# Mutating a minibinder against a YdhG-like domain-containing protein

The target is a YdhG-like domain-containing protein from Alphaproteobacteria.

Target sequence: MSNESPFAILSGLLRPYAPQMTVKADTGETYLLEEERSEPKPQMFGKAQIGKRYTSLHLMGVYCRPELLDGMSDALRKRMQGKSCFNFTKAEQIPRAELERLIRRCYESL

Starting binder sequence: LSRAQLRRVVREHPGDVLAIYDNNVDFNGDGGGDDDDEAVAAALAAAVAAGKLTDEQTDRMVDFLLKNDPELAENFFFALERLEQ

Modelled complex:
Amino acid sequence: MSNESPFAILSGLLRPYAPQMTVKADTGETYLLEEERSEPKPQMFGKAQIGKRYTSLHLMGVYCRPELLDGMSDALRKRMQGKSCFNFTKAEQIPRAELERLIRRCYESL
Amino acid sequence: LSRAQLRRVVREHPGDVLAIYDNNVDFNGDGGGDDDDEAVAAALAAAVAAGKLTDEQTDRMVDFLLKNDPELAENFFFALERLEQ
């Protein structure tokens, strides 16, 4: 049905927050949003990135507030590495609605 | 960031650093000066899973962060400090 790449999906989940943030990277391989926090310096909000093995989503909000992951599905848990990274190789692995809600919770926790 | 600060990031959140490592290492290439890149990556993953990184492995991950994603290393460090403040 959709031929959307994992990168297009993940970056698309981040793009709605761009008006409230600084777009630090917007390439075909990296989409990076930075919070407009000044102290001690601006922090990453989220990054979608094509890597050598995975297309990954990094969310600093869950690194800072792991409780935002309460109730995480098994499908998303299987993609998690460390405390802030979610790795995907195929678009069908991406639980879009769940990630959309998680990213919203990260934003609302700012 | 100092090396002590970066070692702290690696020790406190080795899985996040490993995620960056795994996604930036070329497992299929003939690394120019490193014959065992795949073996090194596997040993790091095992050590992270066991919670037993050696000082040498920690320093390798620090060096990796500095070379490949120093901005993210900085973000992890300052996030860690905010959690402890």

Every structure and binding change here is computed by a model, not measured.

## D16E and L80W

Do D16E and L80W make the starting design a better binder? No, it is predicted to be no different, so the start remains the current lead.

In the binder's second helix, E16 keeps most of the aspartate's contacts with target Y63 and the G82–S84 loop, but loses the hydrogen bond to the S84 backbone. In the fifth helix, W80 only grazes target Y63, as leucine does.

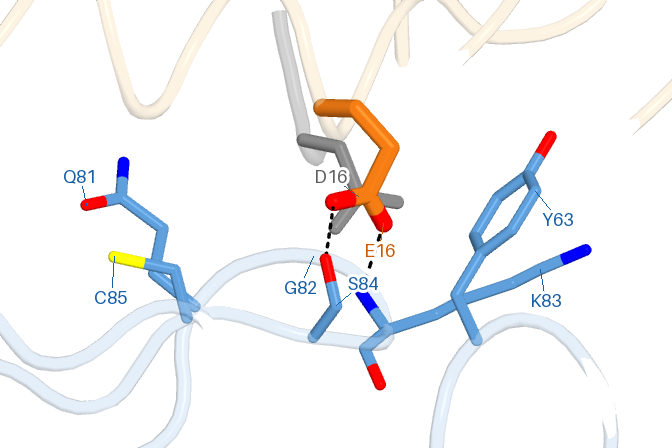
D16E beside target Y63 and Q81–C85, with the old side chain gray, the new one orange and target residues blue. Each close-up shows one of several predicted models, with close polar atoms joined by dashes; only those that persist from model to model count as bonds in the text.

## L72M and N75F

Do L72M and N75F improve binding to the target? Yes, the predicted gain is large, and this design becomes the current lead.

Both sit in the binder's fifth helix. M72 keeps leucine's contact with target M44 and also reaches H58. F75 gives up asparagine's side-chain hydrogen bonds and lies against target L32, E34, Q43 and M44. Broader nonpolar packing plausibly helps, though this design cannot divide the credit.

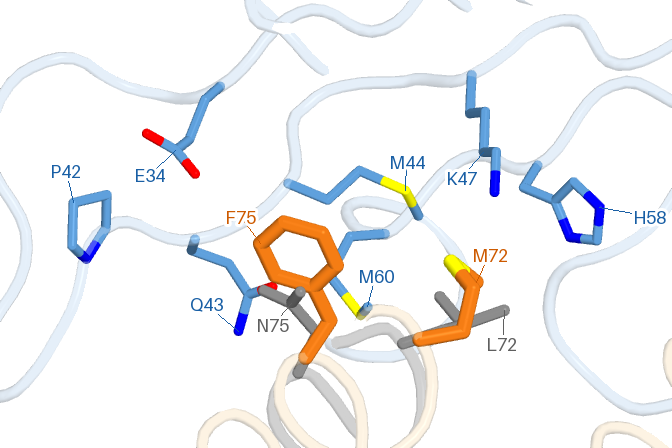
N75F and L72M among target E34, Q43, M44 and H58.

## F75Y

True or false: F75Y would outperform the current lead? False, the two are predicted to tie, and F75 stays.

Tyrosine still rests against target E34, Q43 and M44, adding a hydrogen bond to E34 while losing L32. The shared aromatic ring seems to matter more than the hydroxyl.

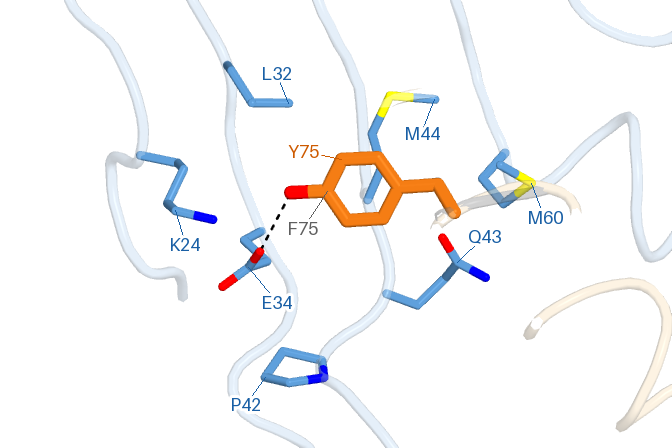
F75Y beside target L32, E34, Q43 and M44.

## M72Q, F75Y and L80A

Can anyone tell me whether M72Q, F75Y and L80A together lose or gain affinity? They lose predicted affinity relative to the current lead.

Binder Q72 hydrogen-bonds to target K47 but leaves H58. Binder Y75 again bonds to target E34, and A80 remains at the fringe of target Y63. Since F75Y alone is neutral, suspicion falls on the polar glutamine or the smaller alanine.

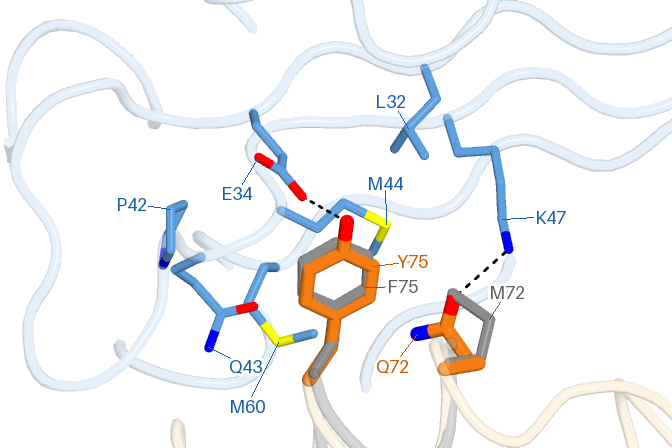
F75Y and M72Q near target E34, Q43, M44 and K47.

## M72F

Is the M72F design a stronger binder than the current lead? No, it is modelled as weaker.

Phenylalanine touches target H58 but loses M44, whereas methionine spans both. Being hydrophobic is apparently insufficient here, and a flexible chain may fit the space better than a rigid ring.

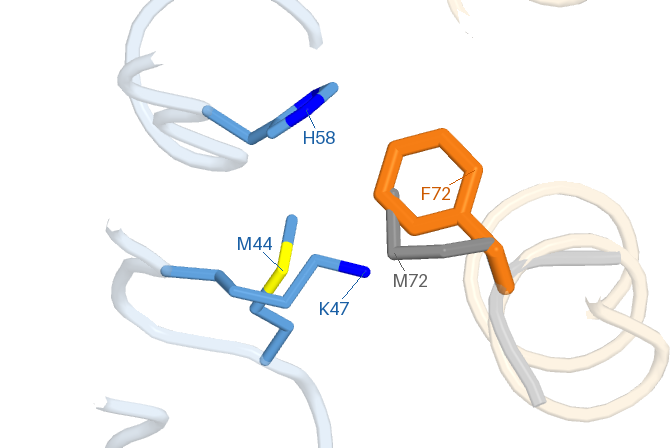
M72F with target M44, K47 and H58.

## R82K

Does R82K make this a better binder? No, the prediction is about the same, and R82 stays.

Near the end of the binder's fifth helix, arginine forms a salt bridge with target E35 and leans on Q43. Lysine merely brushes target S38, which suggests that those arginine contacts contribute little.

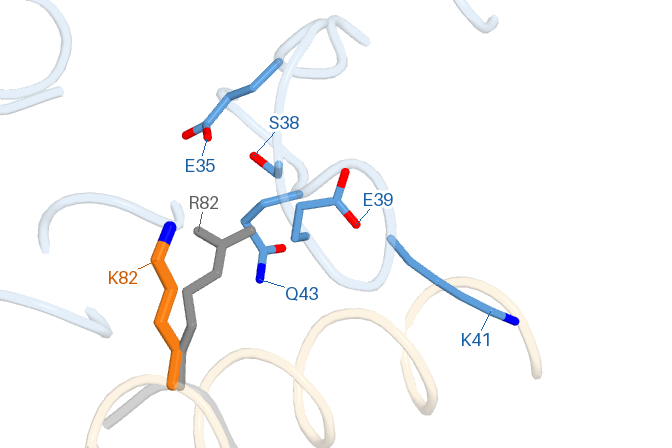
R82K near target E35, S38 and Q43.

## V25L

Does V25L improve binding? No, it is computed to be roughly neutral, and is not kept.

This binder loop position hardly reaches target K52 with either side chain, so the extra carbon finds no new surface to cover.

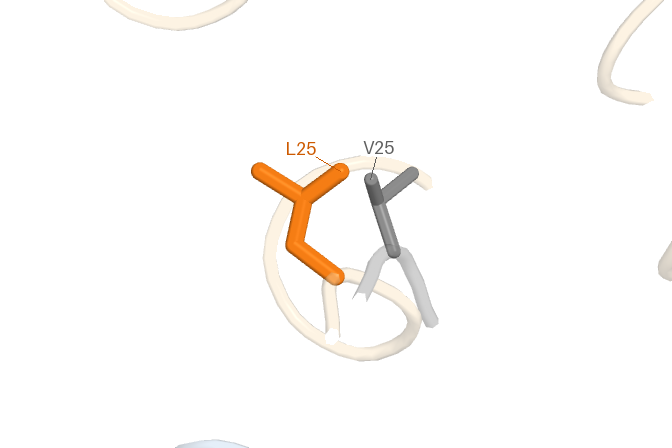
V25L, with no target residue close enough to be drawn.

## F76L and R82T

True or false: F76L with R82T would outperform the current lead? False, it is expected to underperform.

In the binder's fifth helix, L76 keeps target Y63 but loses the ring's contact with M60. T82 gives up the salt bridge to target E35. Because R82K loses that bridge harmlessly, the smaller side chain at 76 is the likelier cause, though it is not tested alone.

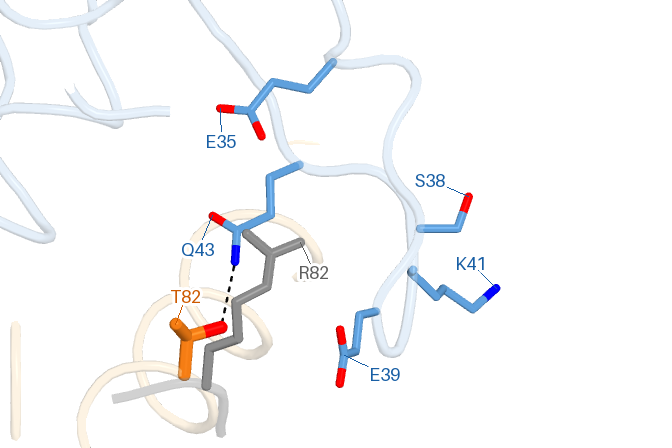
R82T near target E35, K41 and Q43.

## D16S and E71Y

Would you say D16S with E71Y loses or gains affinity? It loses a great deal of predicted affinity.

Binder D16 nestles against target Y63, G82 and K83 and hydrogen-bonds to K83 and S84; serine retains only the bond to the K83 backbone. In the fifth helix, Y71 forfeits glutamate's salt bridge to target K24. Carboxylates suit both backbone amides and lysines, so either loss could matter.

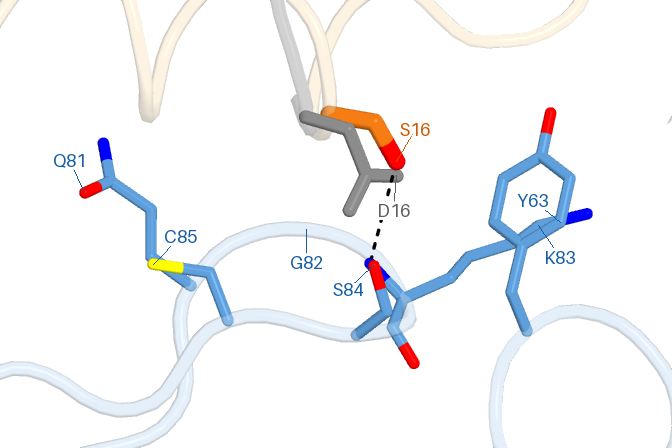
D16S beside target Y63, G82, K83 and S84.

## L18D, N24K and F27W

Is the design with L18D, N24K and F27W stronger than the current lead? No, it is predicted to be far weaker, and cannot be placed reliably on the target.

In the current lead, binder L18 and N24, in the second helix, skim target Q81 and K52, while loop residue F27 rests on target R53. A new lysine near this positive stretch might be repelled, but there are no trustworthy new contacts to explain the result.

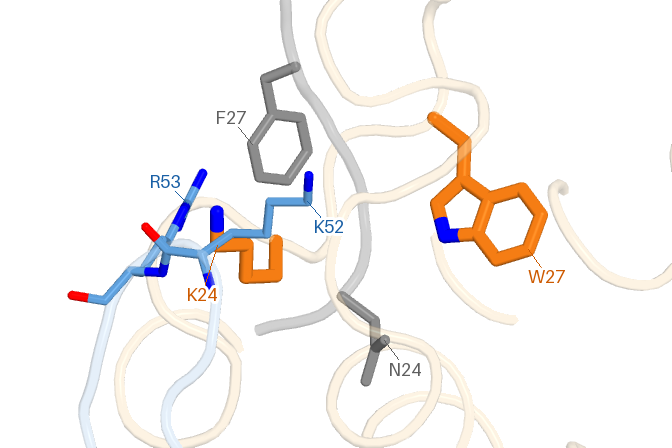
F27W and N24K near target K52 and R53, with the variant laid onto the earlier design's pose.

## F75N

Does F75N make this a better binder? No, a worse one, by prediction.

Restoring asparagine recovers hydrogen bonds to target Q43 and the M44 backbone and brings a contact with M60, but sacrifices the ring's packing across L32, E34, Q43 and M44. This reversal isolates binder position 75, indicating that phenylalanine supplies at least part of the earlier gain.

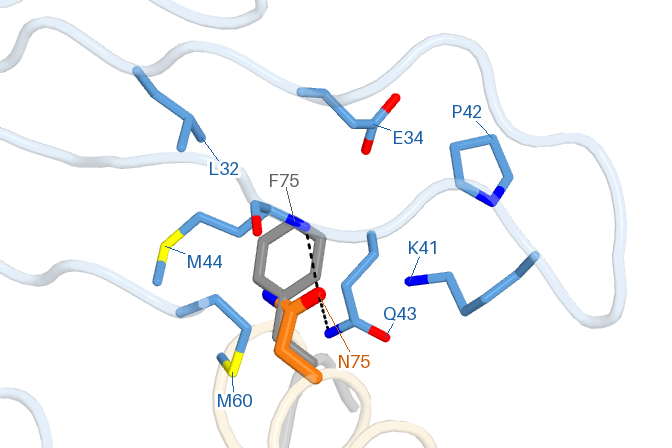
F75N among target L32, E34, Q43, M44 and M60.

## F75E, F76Y and A79S

Do F75E, F76Y and A79S improve binding? No, they make predicted binding worse.

Along the binder's fifth helix, Y76 gains a hydrogen bond to target S84, and S79 gains one to target Q43. However, E75 loses target L32 and puts negative charge beside target E34. The added bonds probably cannot repay that repulsion and the missing ring.

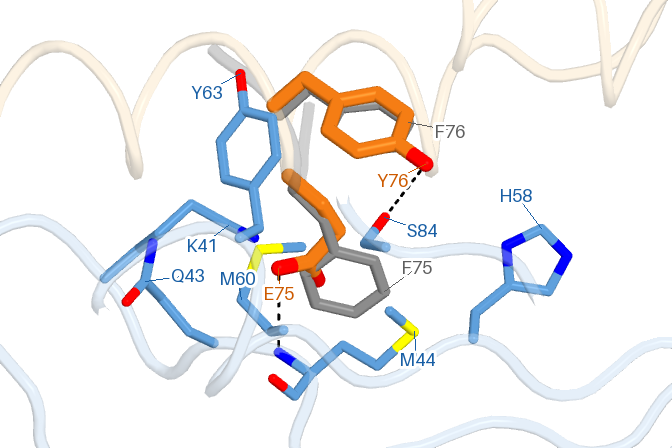
F75E and F76Y near target Q43, M44, M60, Y63 and S84.

## L18M and E74K

True or false: L18M with E74K would outperform the current lead? False, the model has them level, and neither is kept.

Binder M18, like leucine, scarcely meets target Q81. In the fifth helix, K74 loses glutamate's salt bridge to target K41, and the bridge from binder E71 to target K24 also disappears. These bridges seem dispensable, hinting that D16S is the costlier partner of E71Y.

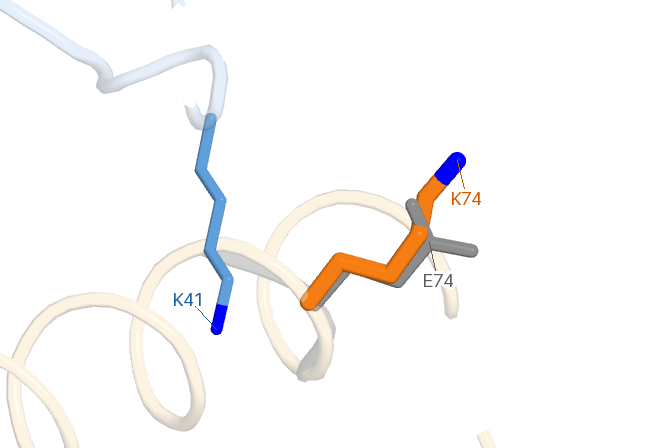
E74K with target K41.

## H13M

Can you tell me whether H13M loses or gains affinity? It gains predicted affinity and becomes the current lead.

In this binder loop, histidine hydrogen-bonds to target Y63 and touches Y63 and K83. Methionine keeps only the packing against Y63. Elsewhere, that tyrosine gains contact with binder L83 and loses binder D16 and F76. It may prefer a nonpolar neighbor at 13, but the contacts do not clearly explain the gain.

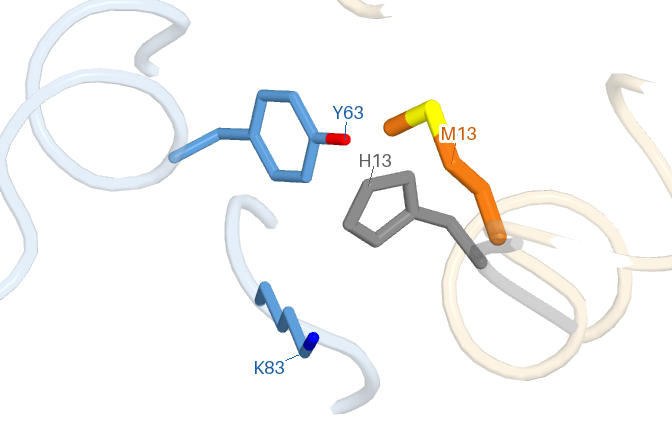
H13M beside target Y63 and K83.

## M13F, D22E and N28G

Is the design with M13F, D22E and N28G stronger than the current lead? Yes, it is predicted to be stronger, and all three mutations carry forward.

Binder F13 stays against target Y63, while neighboring binder E12 now engages target Y63 and K83. In the second helix, the longer E22 trades a hydrogen bond to target Q81 for packing and a salt bridge with R53. Binder loop position 28 has no lasting target contact before or after. The new charge pair is an appealing explanation, but no mutation is isolated.

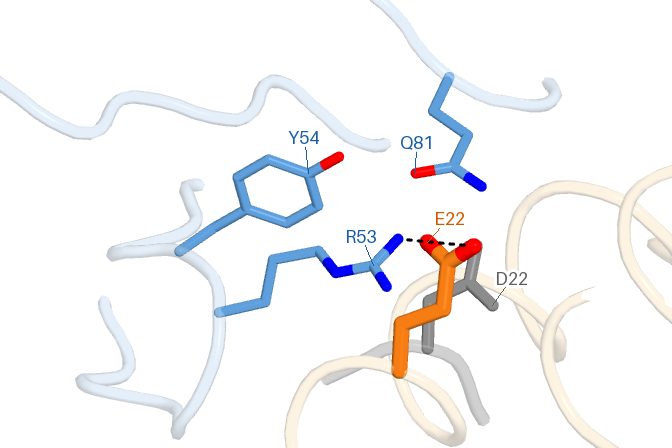
D22E near target R53, Y54 and Q81.

## L18I, N24L and L80P

Do L18I, N24L and L80P make a better binder? No, the model predicts a worse one.

Binder positions 18 and 24 remain marginal to target Q81 and K52. P80 makes fuller contact with target Y63, while binder N23 loses its hydrogen bond to the target R53 backbone. Proline lacks the amide hydrogen a helix needs, so strain in the fifth helix may contribute.

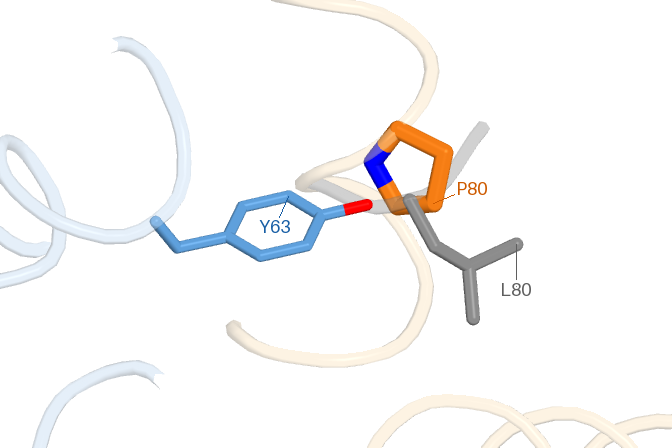
L80P beside target Y63.

## A19M and F75M

Do A19M and F75M improve binding? No, computed binding gets worse.

In the second helix, M19 reaches beyond alanine's partner, target Q81, to Y54, S56, C85 and N87, yet binder N23 loses its hydrogen bond to target S56. M75 keeps target L32, E34 and M44 but loses Q43. Crowding at 19, removal of the ring at 75, or both may outweigh the extra contacts.

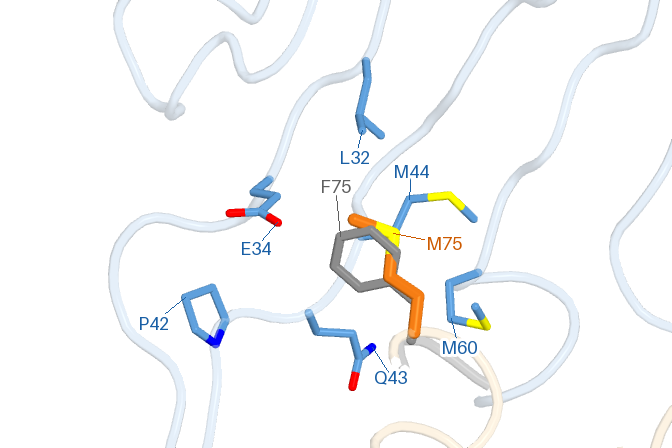
F75M among target L32, E34, Q43 and M44.

## E22Q, N23E and F75Y

True or false: E22Q, N23E and F75Y together would outperform the current lead? False, they are predicted to fall far short, with no dependable bound arrangement.

E22Q removes the charge that pairs with target R53. N23E replaces an amide that fits against target G51 and Y54 and hydrogen-bonds to S56 and the R53 and Y54 backbone. Glutamate is longer, and its charged side chain cannot donate hydrogen bonds. As F75Y alone is neutral in an earlier design, the second-helix mutations are the likelier causes.

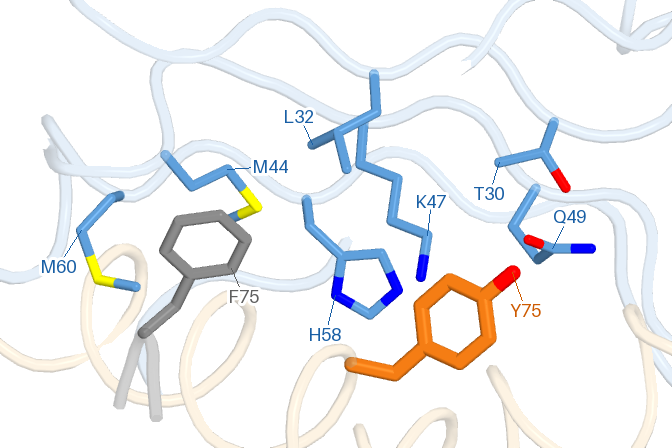
F75Y near target L32, M44 and M60, with the variant laid onto the earlier design's pose.

## What does this target want from a binder?

The best design overall carries H13F, D22E, N28G, L72M and N75F, and is predicted to bind far better than the start.

Final binder sequence: LSRAQLRRVVREFPGDVLAIYENNVDFGGDGGGDDDDEAVAAALAAAVAAGKLTDEQTDRMVDFLLKNDPEMAEFFFFALERLEQ

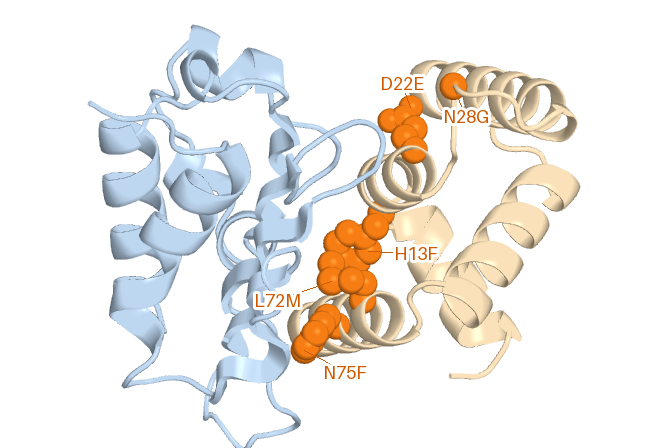
The whole final complex, with the target pale blue, the binder pale orange and side chains that differ from the start as orange spheres.

On the binder's fifth helix, the predictions favor well-fitted hydrophobic side chains. That means an aromatic ring at 75 over target E34, Q43 and M44, a flexible methionine at 72 spanning target M44 and H58, and probably phenylalanine at 76 against target M60. At binder position 13, they favor a nonpolar partner for target Y63, either methionine or, as part of a combined change, phenylalanine.

On the second helix, they appear to favor precise polar contacts: D16 with the target G82–S84 loop, N23 with the target K52–Y54 backbone and S56, and E22 with target R53, alongside a small residue at 19. These preferences rest on combined mutations and are less certain.

The predictions argue against phenylalanine at binder position 72 and asparagine at 75. More tentatively, they discourage glutamine at 72, negative charge beside target E34, proline in the fifth helix and stripping the hydrogen bonds of binder D16 or N23. The substitutions tried at peripheral binder positions 25 and 74, like lysine at 82, leave predicted binding about the same, even when a salt bridge is lost.